The target is a DUF6957 domain-containing protein from Gammaproteobacteria, and the sequence here may be just one domain of it.

Target sequence: MNIEEFLDQTDRVFNDEGIPCDFGCSQHSIPTMIEYVKNNLSPYPYTVVSGWKWIDIDVSKEIKEDLKKYGFKPCALFARKVIDAERMRRFNSVRTTLLQGFHNNCIFLTQNTAYILCGPGKRVSINSRVFSSLMG

The binder is a nanobody (VHH), numbered sequentially along its chain rather than by an antibody scheme.

Starting design: EVQLVESGGGLVQPGGSLRLSCAASGFNFRLRNMSWVRQAPGKGLEWVSYINWNGSDTNYADSVKGRFTISRDNSKNTLYLQMNSLRAEDTASYYCARLEVGYGLRLVWGQGTLVTVSS

The two are predicted to dock like this:
Amino acid sequence: MNIEEFLDQTDRVFNDEGIPCDFGCSQHSIPTMIEYVKNNLSPYPYTVVSGWKWIDIDVSKEIKEDLKKYGFKPCALFARKVIDAERMRRFNSVRTTLLQGFHNNCIFLTQNTAYILCGPGKRVSINSRVFSSLMG
Amino acid sequence: EVQLVESGGGLVQPGGSLRLSCAASGFNFRLRNMSWVRQAPGKGLEWVSYINWNGSDTNYADSVKGRFTISRDNSKNTLYLQMNSLRAEDTASYYCARLEVGYGLRLVWGQGTLVTVSS
Repeated sequence: MNIEEFLDQTDRVFNDEGIPCDFGCSQHSIPTMIEYVKNNLSPYPYTVVSGWKWIDIDVSKEIKEDLKKYGFKPCALFARKVIDAERMRRFNSVRTTLLQGFHNNCIFLTQNTAYILCGPGKRVSINSRVFSSLMG
Repeated sequence: EVQLVESGGGLVQPGGSLRLSCAASGFNFRLRNMSWVRQAPGKGLEWVSYINWNGSDTNYADSVKGRFTISRDNSKNTLYLQMNSLRAEDTASYYCARLEVGYGLRLVWGQGTLVTVSS
């Protein structure tokens, strides 16, 4: 991967572009989704986010099947703003680890947190090497 | 401090049964999907079975489907594998495992328990 291609894919994560994504809940529905997490996904802490981007990570079919064997999909989330969080946070934006479950069209469950996606978002696809560098 | 301790292995005849246990500590077991993996002598690591964090979703390798049953007891921080109709090709060290997903992918497993299926 050349530097121009790397920078282009990095920009896809952080800019306002991407395929409009019809996941997410209204701000009005947030209390209901928090109760869902508490009743169905306990003991996962919730975090409500907006300005979110669903990231599909381009991986081979073999890697996708290997992730499935351990309960994960090659998807992650970036969100510009934390609206509400059960745990104190240092930063107002979020970069998640891999998806292990998706509930009610708006709850992105990782191995650590149930992220409630509020409002509209976008969806992008990036190379796995780009994703790894952004996480680390 | 993360520990996974497997037990219940031993020598068993073909067609027999064993139940493996895995005691977990040092992490929040109730939040983690768990798997069993195995390694036959001189072979690579083979995935055996998966169970999600609350036990509602399970899956099995084709080679063990219908014979092995994965389960968990989150109140005891324990993962189980019931192995029935054992065959010689099931001879292996069995490990409970989880995939750590953060700034990279790392498989975390215990010391293992040896299952030998032999007449």

The site on the target combines helix and loop residues from N40 to P45 and from L67 to F72 with a region that includes L98, Q100, Q111 and N112. It offers both aromatic rings and hydrogen-bonding groups.

Every structure and binding outcome here comes from a model, not from a measurement. Each trial makes one edit to the template, the best design so far, and is judged against it.

Problem: Which way does binding move with S to D at position 35, in CDR1?

Solution: Sharply downward, by prediction. The binder's S35 hydrogen-bonds to the backbone of target K69 and rests against Y70. With aspartate, the model cannot place the binder reliably. A negative charge is probably costly so close to a backbone and an aromatic ring. The starting design remains the template.

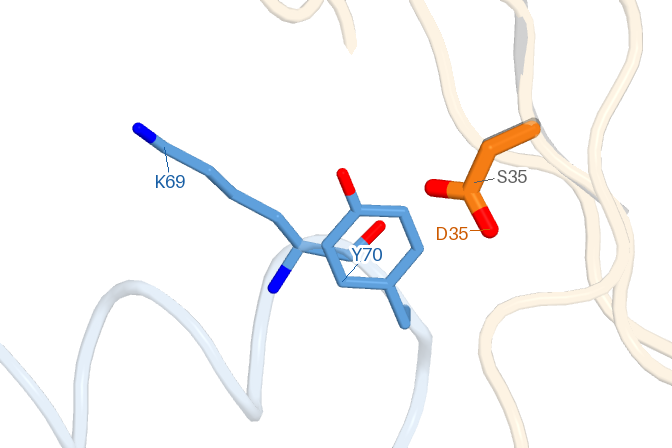
S to D at position 35, laid onto the template's pose near target K69 and Y70, with the old side chain gray, the new one orange and target residues blue. Dashes in these pictures mark polar contacts in a single prediction; the discussion ignores those that don't recur across predictions.

Problem: Does S to F at position 35 improve recognition of the target?

Solution: No, predicted recognition is far worse. Phenylalanine gives up the hydroxyl that bonds to target K69 and brings a large ring into a spot sized for serine. No dependable complex emerges, so crowding against target Y70 is only an inference. We keep serine.

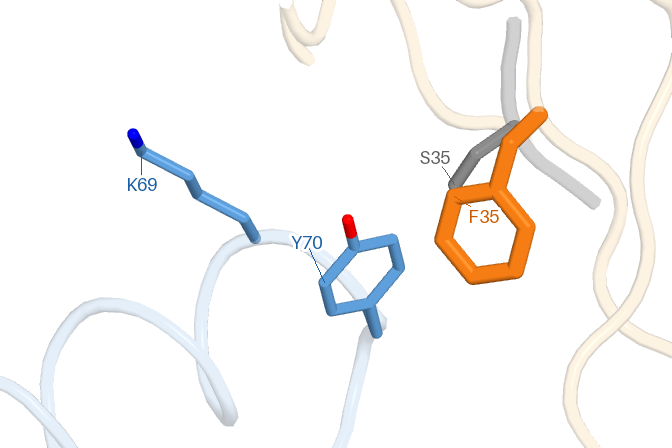
S to F at position 35, with target K69 and Y70.

Problem: Would Y to W at position 50, in CDR2, make the binder better?

Solution: Probably not; it looks far worse in the model. The binder's Y50 lies against target K69, Y70 and G71, whereas the tryptophan variant has no convincing binding arrangement. A ring that lies this close to the target's chain may have little room to grow. The edit is dropped.

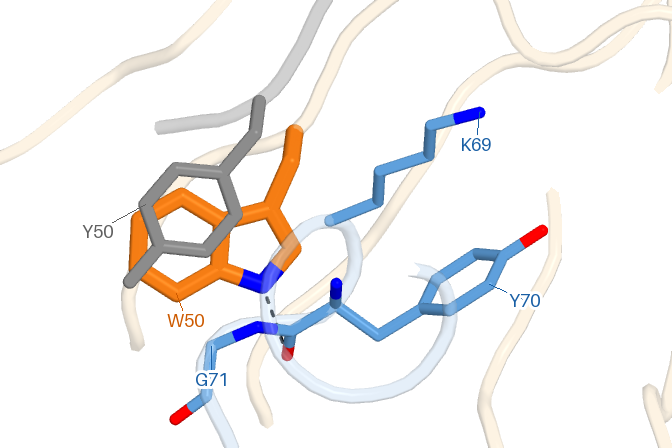
Y to W at position 50, with target K69, Y70 and G71.

Problem: Does L to F at position 99, in CDR3, sacrifice binding strength?

Solution: Yes, predicted strength falls steeply. The binder's L99 nestles against the rings of target Y70 and F72. Another ring might seem a natural partner, but the modelled complex becomes unreliable. Phenylalanine is larger and flatter than leucine and presumably fits the space poorly. Leucine stays.

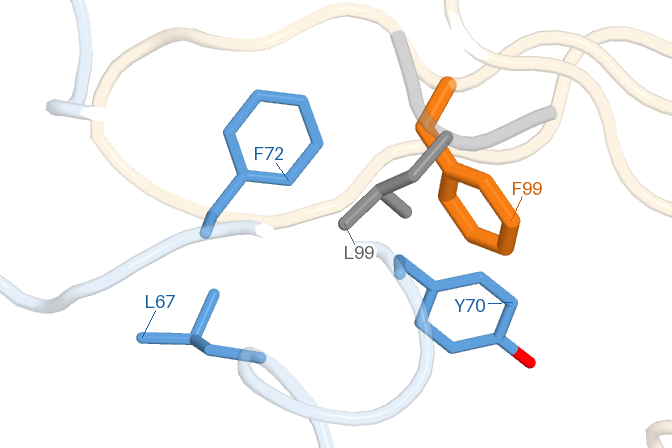
L to F at position 99, with target L67, Y70 and F72.

Problem: In which direction does S to L at position 35 shift binding?

Solution: Far downward, the model says. Leucine is uncharged and smaller than phenylalanine, yet it too leaves the binder without a trustworthy placement. Every replacement tried here is bigger than serine and lacks its hydroxyl, so size, hydrogen bonding or both could matter beside target K69 and Y70. The template is unchanged.

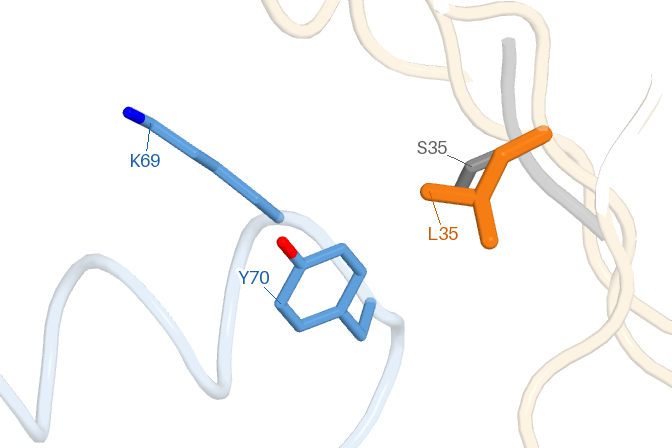
S to L at position 35, with target K69 and Y70.

Problem: Is the target better recognized with E to P at position 100, in CDR3?

Solution: No, computed recognition worsens greatly. The binder's E100 only grazes target Q111, so its contacts hardly explain why the proline variant finds no reliable fit. Proline restricts the backbone and removes an amide hydrogen, which could distort the loop carrying the binder's L99 and V101. We keep glutamate.

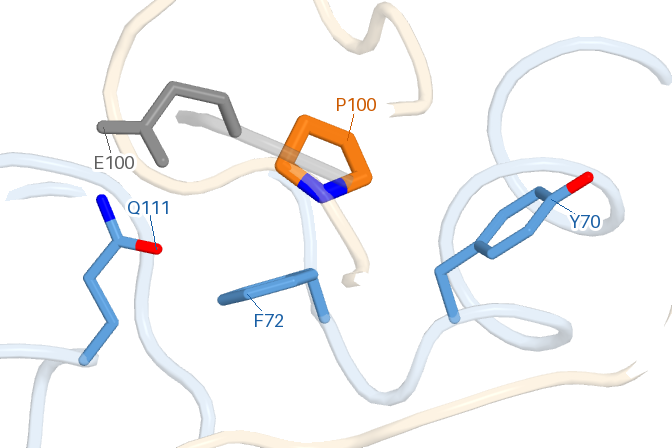
E to P at position 100, laid onto the template's pose near target Y70, F72 and Q111.

Problem: Would V to L at position 101, in CDR3, give a better binder?

Solution: Probably not; predicted binding is about the same. The binder's V101 touches target F72, L98 and Q111, and its backbone hydrogen-bonds to Q111. Leucine meets the same residues but loses that bond. The extra carbon seems to be accommodated without any net benefit, so valine stays.

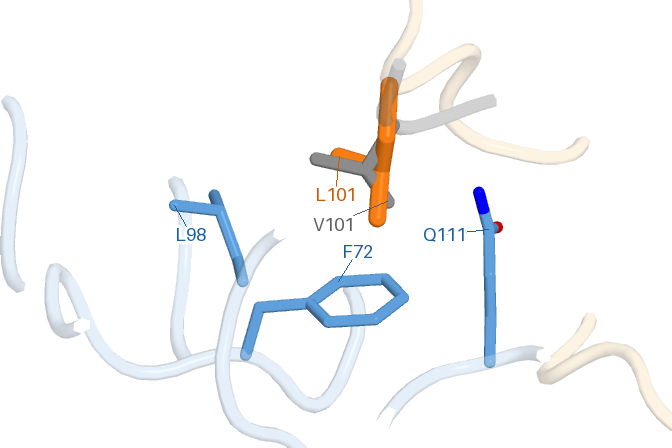
V to L at position 101, with target F72, L98 and Q111.

Problem: Does W to R at position 53, in CDR2, cost binding strength?

Solution: Yes, a great deal by prediction. The binder's W53 spreads across target L41, S42 and Y44. With arginine, the model is unsure how the proteins meet. A flexible, charged chain is likely a poor substitute for a broad ring on this uncharged patch. Tryptophan is retained.

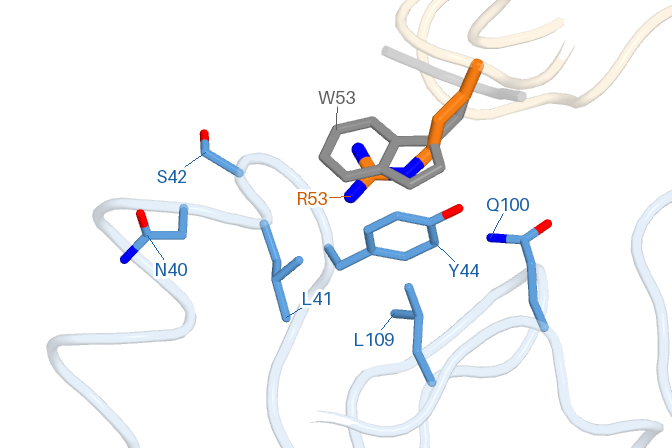
W to R at position 53, with target N40, L41, S42, Y44, Q100 and L109.

Problem: Where does Y to F at position 103, in CDR3, take binding?

Solution: Neither up nor down to any clear degree in the model. The binder's Y103 leans on M135 and G136, at the very end of the target chain. Phenylalanine keeps only the G136 contact, which suggests that the hydroxyl and the touch on M135 contribute little. The template keeps tyrosine.

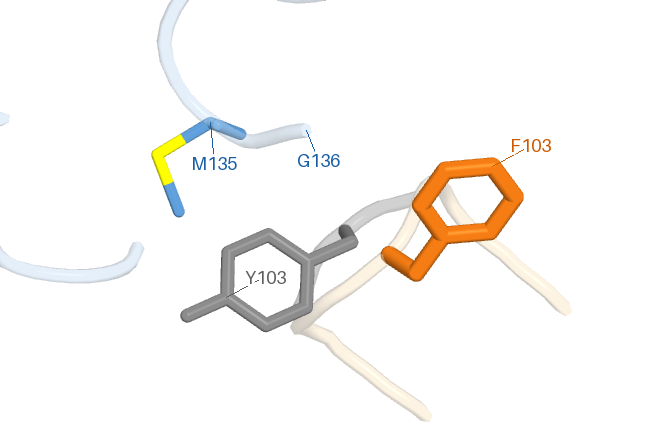
Y to F at position 103, with target M135 and G136.

Problem: Does L to W at position 99 confer improved recognition?

Solution: No, recognition is expected to be much worse. Leucine's fit against target Y70 and F72 gives way to a complex the model cannot settle on. Both aromatic replacements have now fared badly, strengthening the inference that this space suits a compact aliphatic side chain. The edit is discarded.

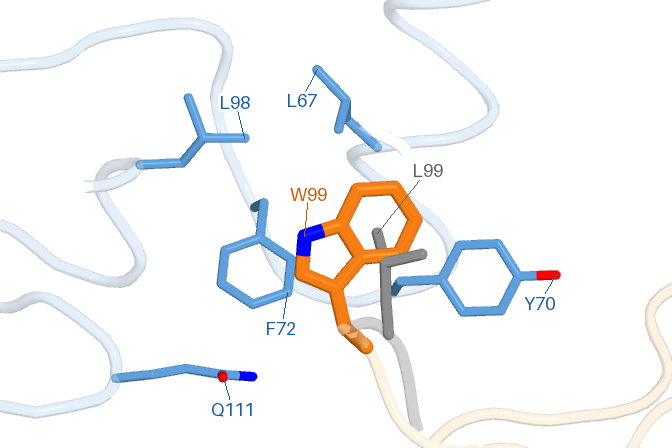
L to W at position 99, with target L67, Y70, F72, L98 and Q111.

Problem: Would Y to F at position 50 improve the binder?

Solution: Probably, yes; predicted binding improves. Phenylalanine stays against target Y70 and G71, while the K69 contact fades and the binder's V101 loses its backbone hydrogen bond to target Q111. Those losses don't explain the gain. The tyrosine hydroxyl had no hydrogen bond to the target, so removing it may spare the cost of burying an unpaired polar group. This variant becomes the template.

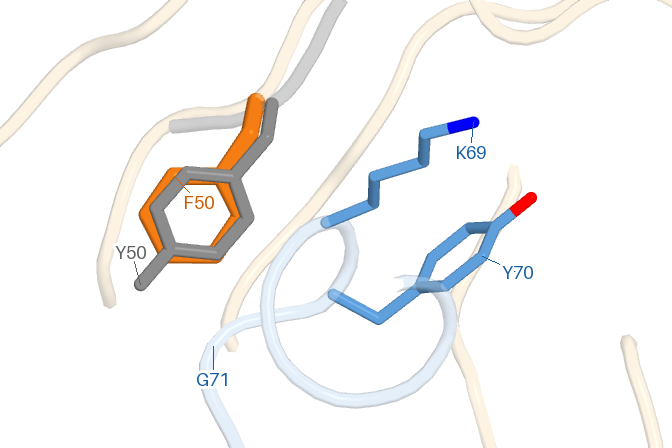
Y to F at position 50, with target K69, Y70 and G71.

Problem: Is binding strength sacrificed by V to T at position 101?

Solution: No, modelled strength improves. Threonine has nearly valine's shape, with a hydroxyl replacing one methyl. It keeps the contacts with target F72 and L98 and hydrogen-bonds to Q111. The binder's E100 also gains a bond to Q111, while its R32 loses one to target N112. A partly polar side chain seems well matched to this partly polar spot. T101 joins F50 in the template.

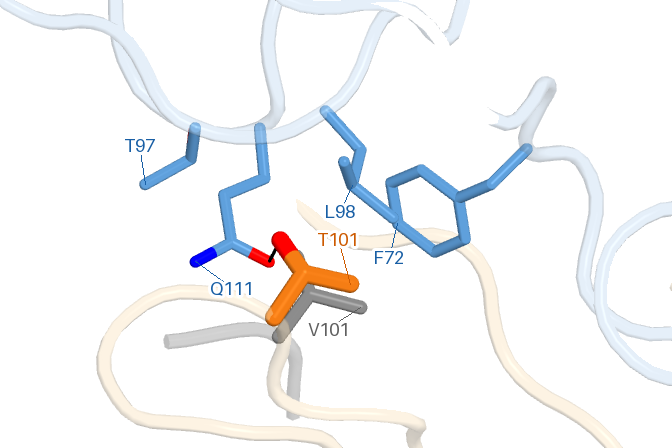
V to T at position 101, with target F72, T97, L98 and Q111.

Problem: Which way does binding go with T to I at position 101?

Solution: Steeply downward, by prediction. Isoleucine still touches target F72 and L98 and also reaches T97, but the hydrogen bonds from binder positions 100 and 101 to target Q111 disappear. Extra nonpolar contact apparently cannot make up for them. Size alone is an unlikely cause, since leucine was tolerated on an earlier template. Threonine stays.

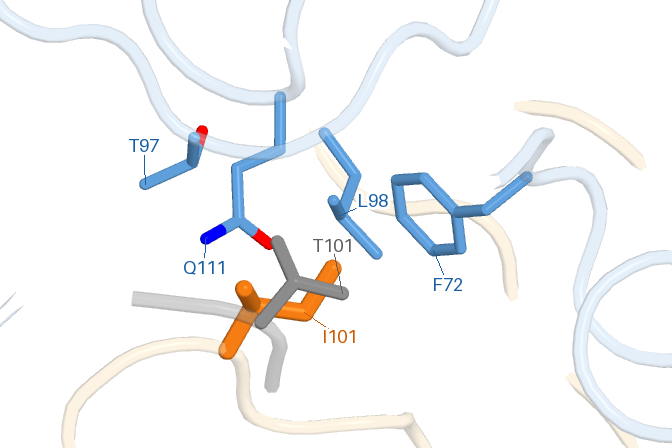
T to I at position 101, with target F72, T97, L98 and Q111.

Problem: Does F to K at position 50 improve recognition?

Solution: No, it worsens greatly in the model. The template's F50 covers target Y70 and G71, with a borderline contact to K69. Lysine touches K69 and Y70 but loses G71. It offers no flat face, and its positive charge may sit badly near the target's own lysine. We keep phenylalanine.

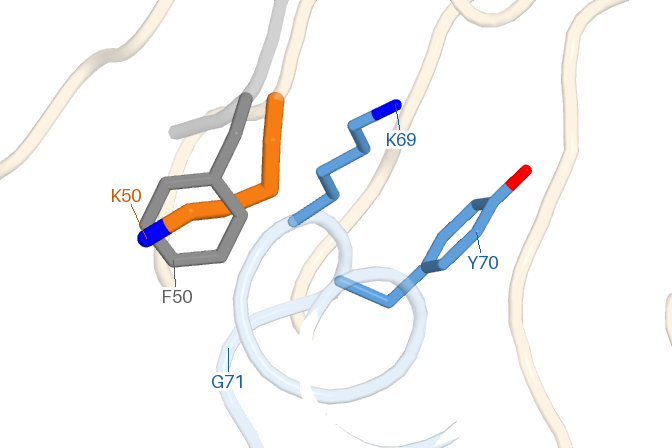
F to K at position 50, with target K69, Y70 and G71.

Problem: Would T to R at position 101 make a better binder?

Solution: Probably not; the prediction is far worse. Arginine loses threonine's contacts with target F72 and L98 and merely brushes Q111, and the bond from the binder's E100 to Q111 goes too. New contacts appear elsewhere: binder R32 bonds to Q111, G102 makes a backbone bond with L98, and Y103 meets T97. The loop seems to shift around a side chain too long for the spot, and the gains do not compensate. The template stands.

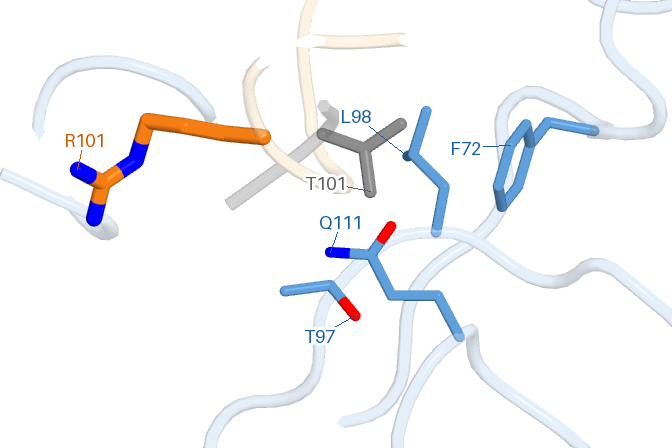
T to R at position 101, with target F72, T97, L98 and Q111.

Problem: Does L to M at position 31, in CDR1, give up binding strength?

Solution: No, predicted strength improves. Like leucine, methionine touches target P43 and Y44 and hydrogen-bonds to Y44 through its backbone, but it also reaches N112. The binder's R32 regains its bond to N112, and the backbone of its L99 bonds to target Q111, while E100 loses its own bond to Q111. The longer, unbranched chain may help this edge of the interface settle. The edit is carried forward.

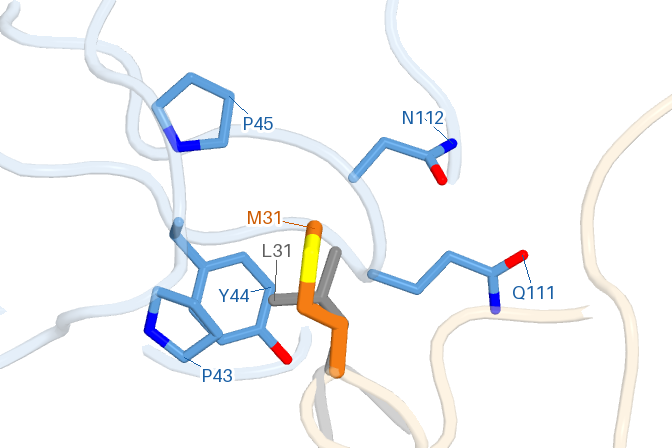
L to M at position 31, with target P43, Y44, P45, Q111 and N112.

The best design combines Y to F at position 50, V to T at position 101 and L to M at position 31. It is predicted to bind far better than the starting design, with a confidently modelled interface.

Final design: EVQLVESGGGLVQPGGSLRLSCAASGFNFRMRNMSWVRQAPGKGLEWVSFINWNGSDTNYADSVKGRFTISRDNSKNTLYLQMNSLRAEDTASYYCARLETGYGLRLVWGQGTLVTVSS

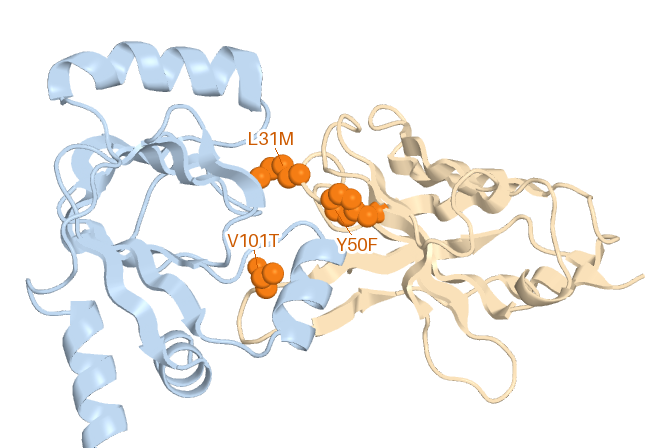
The whole final complex, with the target pale blue, the binder pale orange and the side chains changed from the start as orange spheres.

What does this target want from a binder? The predictions favor close, mostly nonpolar contact around target Y70 and F72: a small serine at binder position 35, a plain phenylalanine ring at 50 and leucine at 99. The binder's W47, L105 and L107 also line this region, though no trial tests them.

Near target Y44, the predictions favor a broad tryptophan at binder position 53 and a flexible methionine at 31. At 101 they favor threonine, which can touch target F72 and L98 while hydrogen-bonding to Q111. The binder's R32 and N33, also untested, supply further hydrogen bonds, and position 103 accepts either tyrosine or phenylalanine.

They argue against larger side chains at binder position 35, aromatic rings at 99, tryptophan at 50, proline at 100, isoleucine at 101, and the charged residues tried at 35, 50, 53 and 101. Here, modelled binding gains come from modest edits that keep a side chain near its original size and refine its shape or polarity.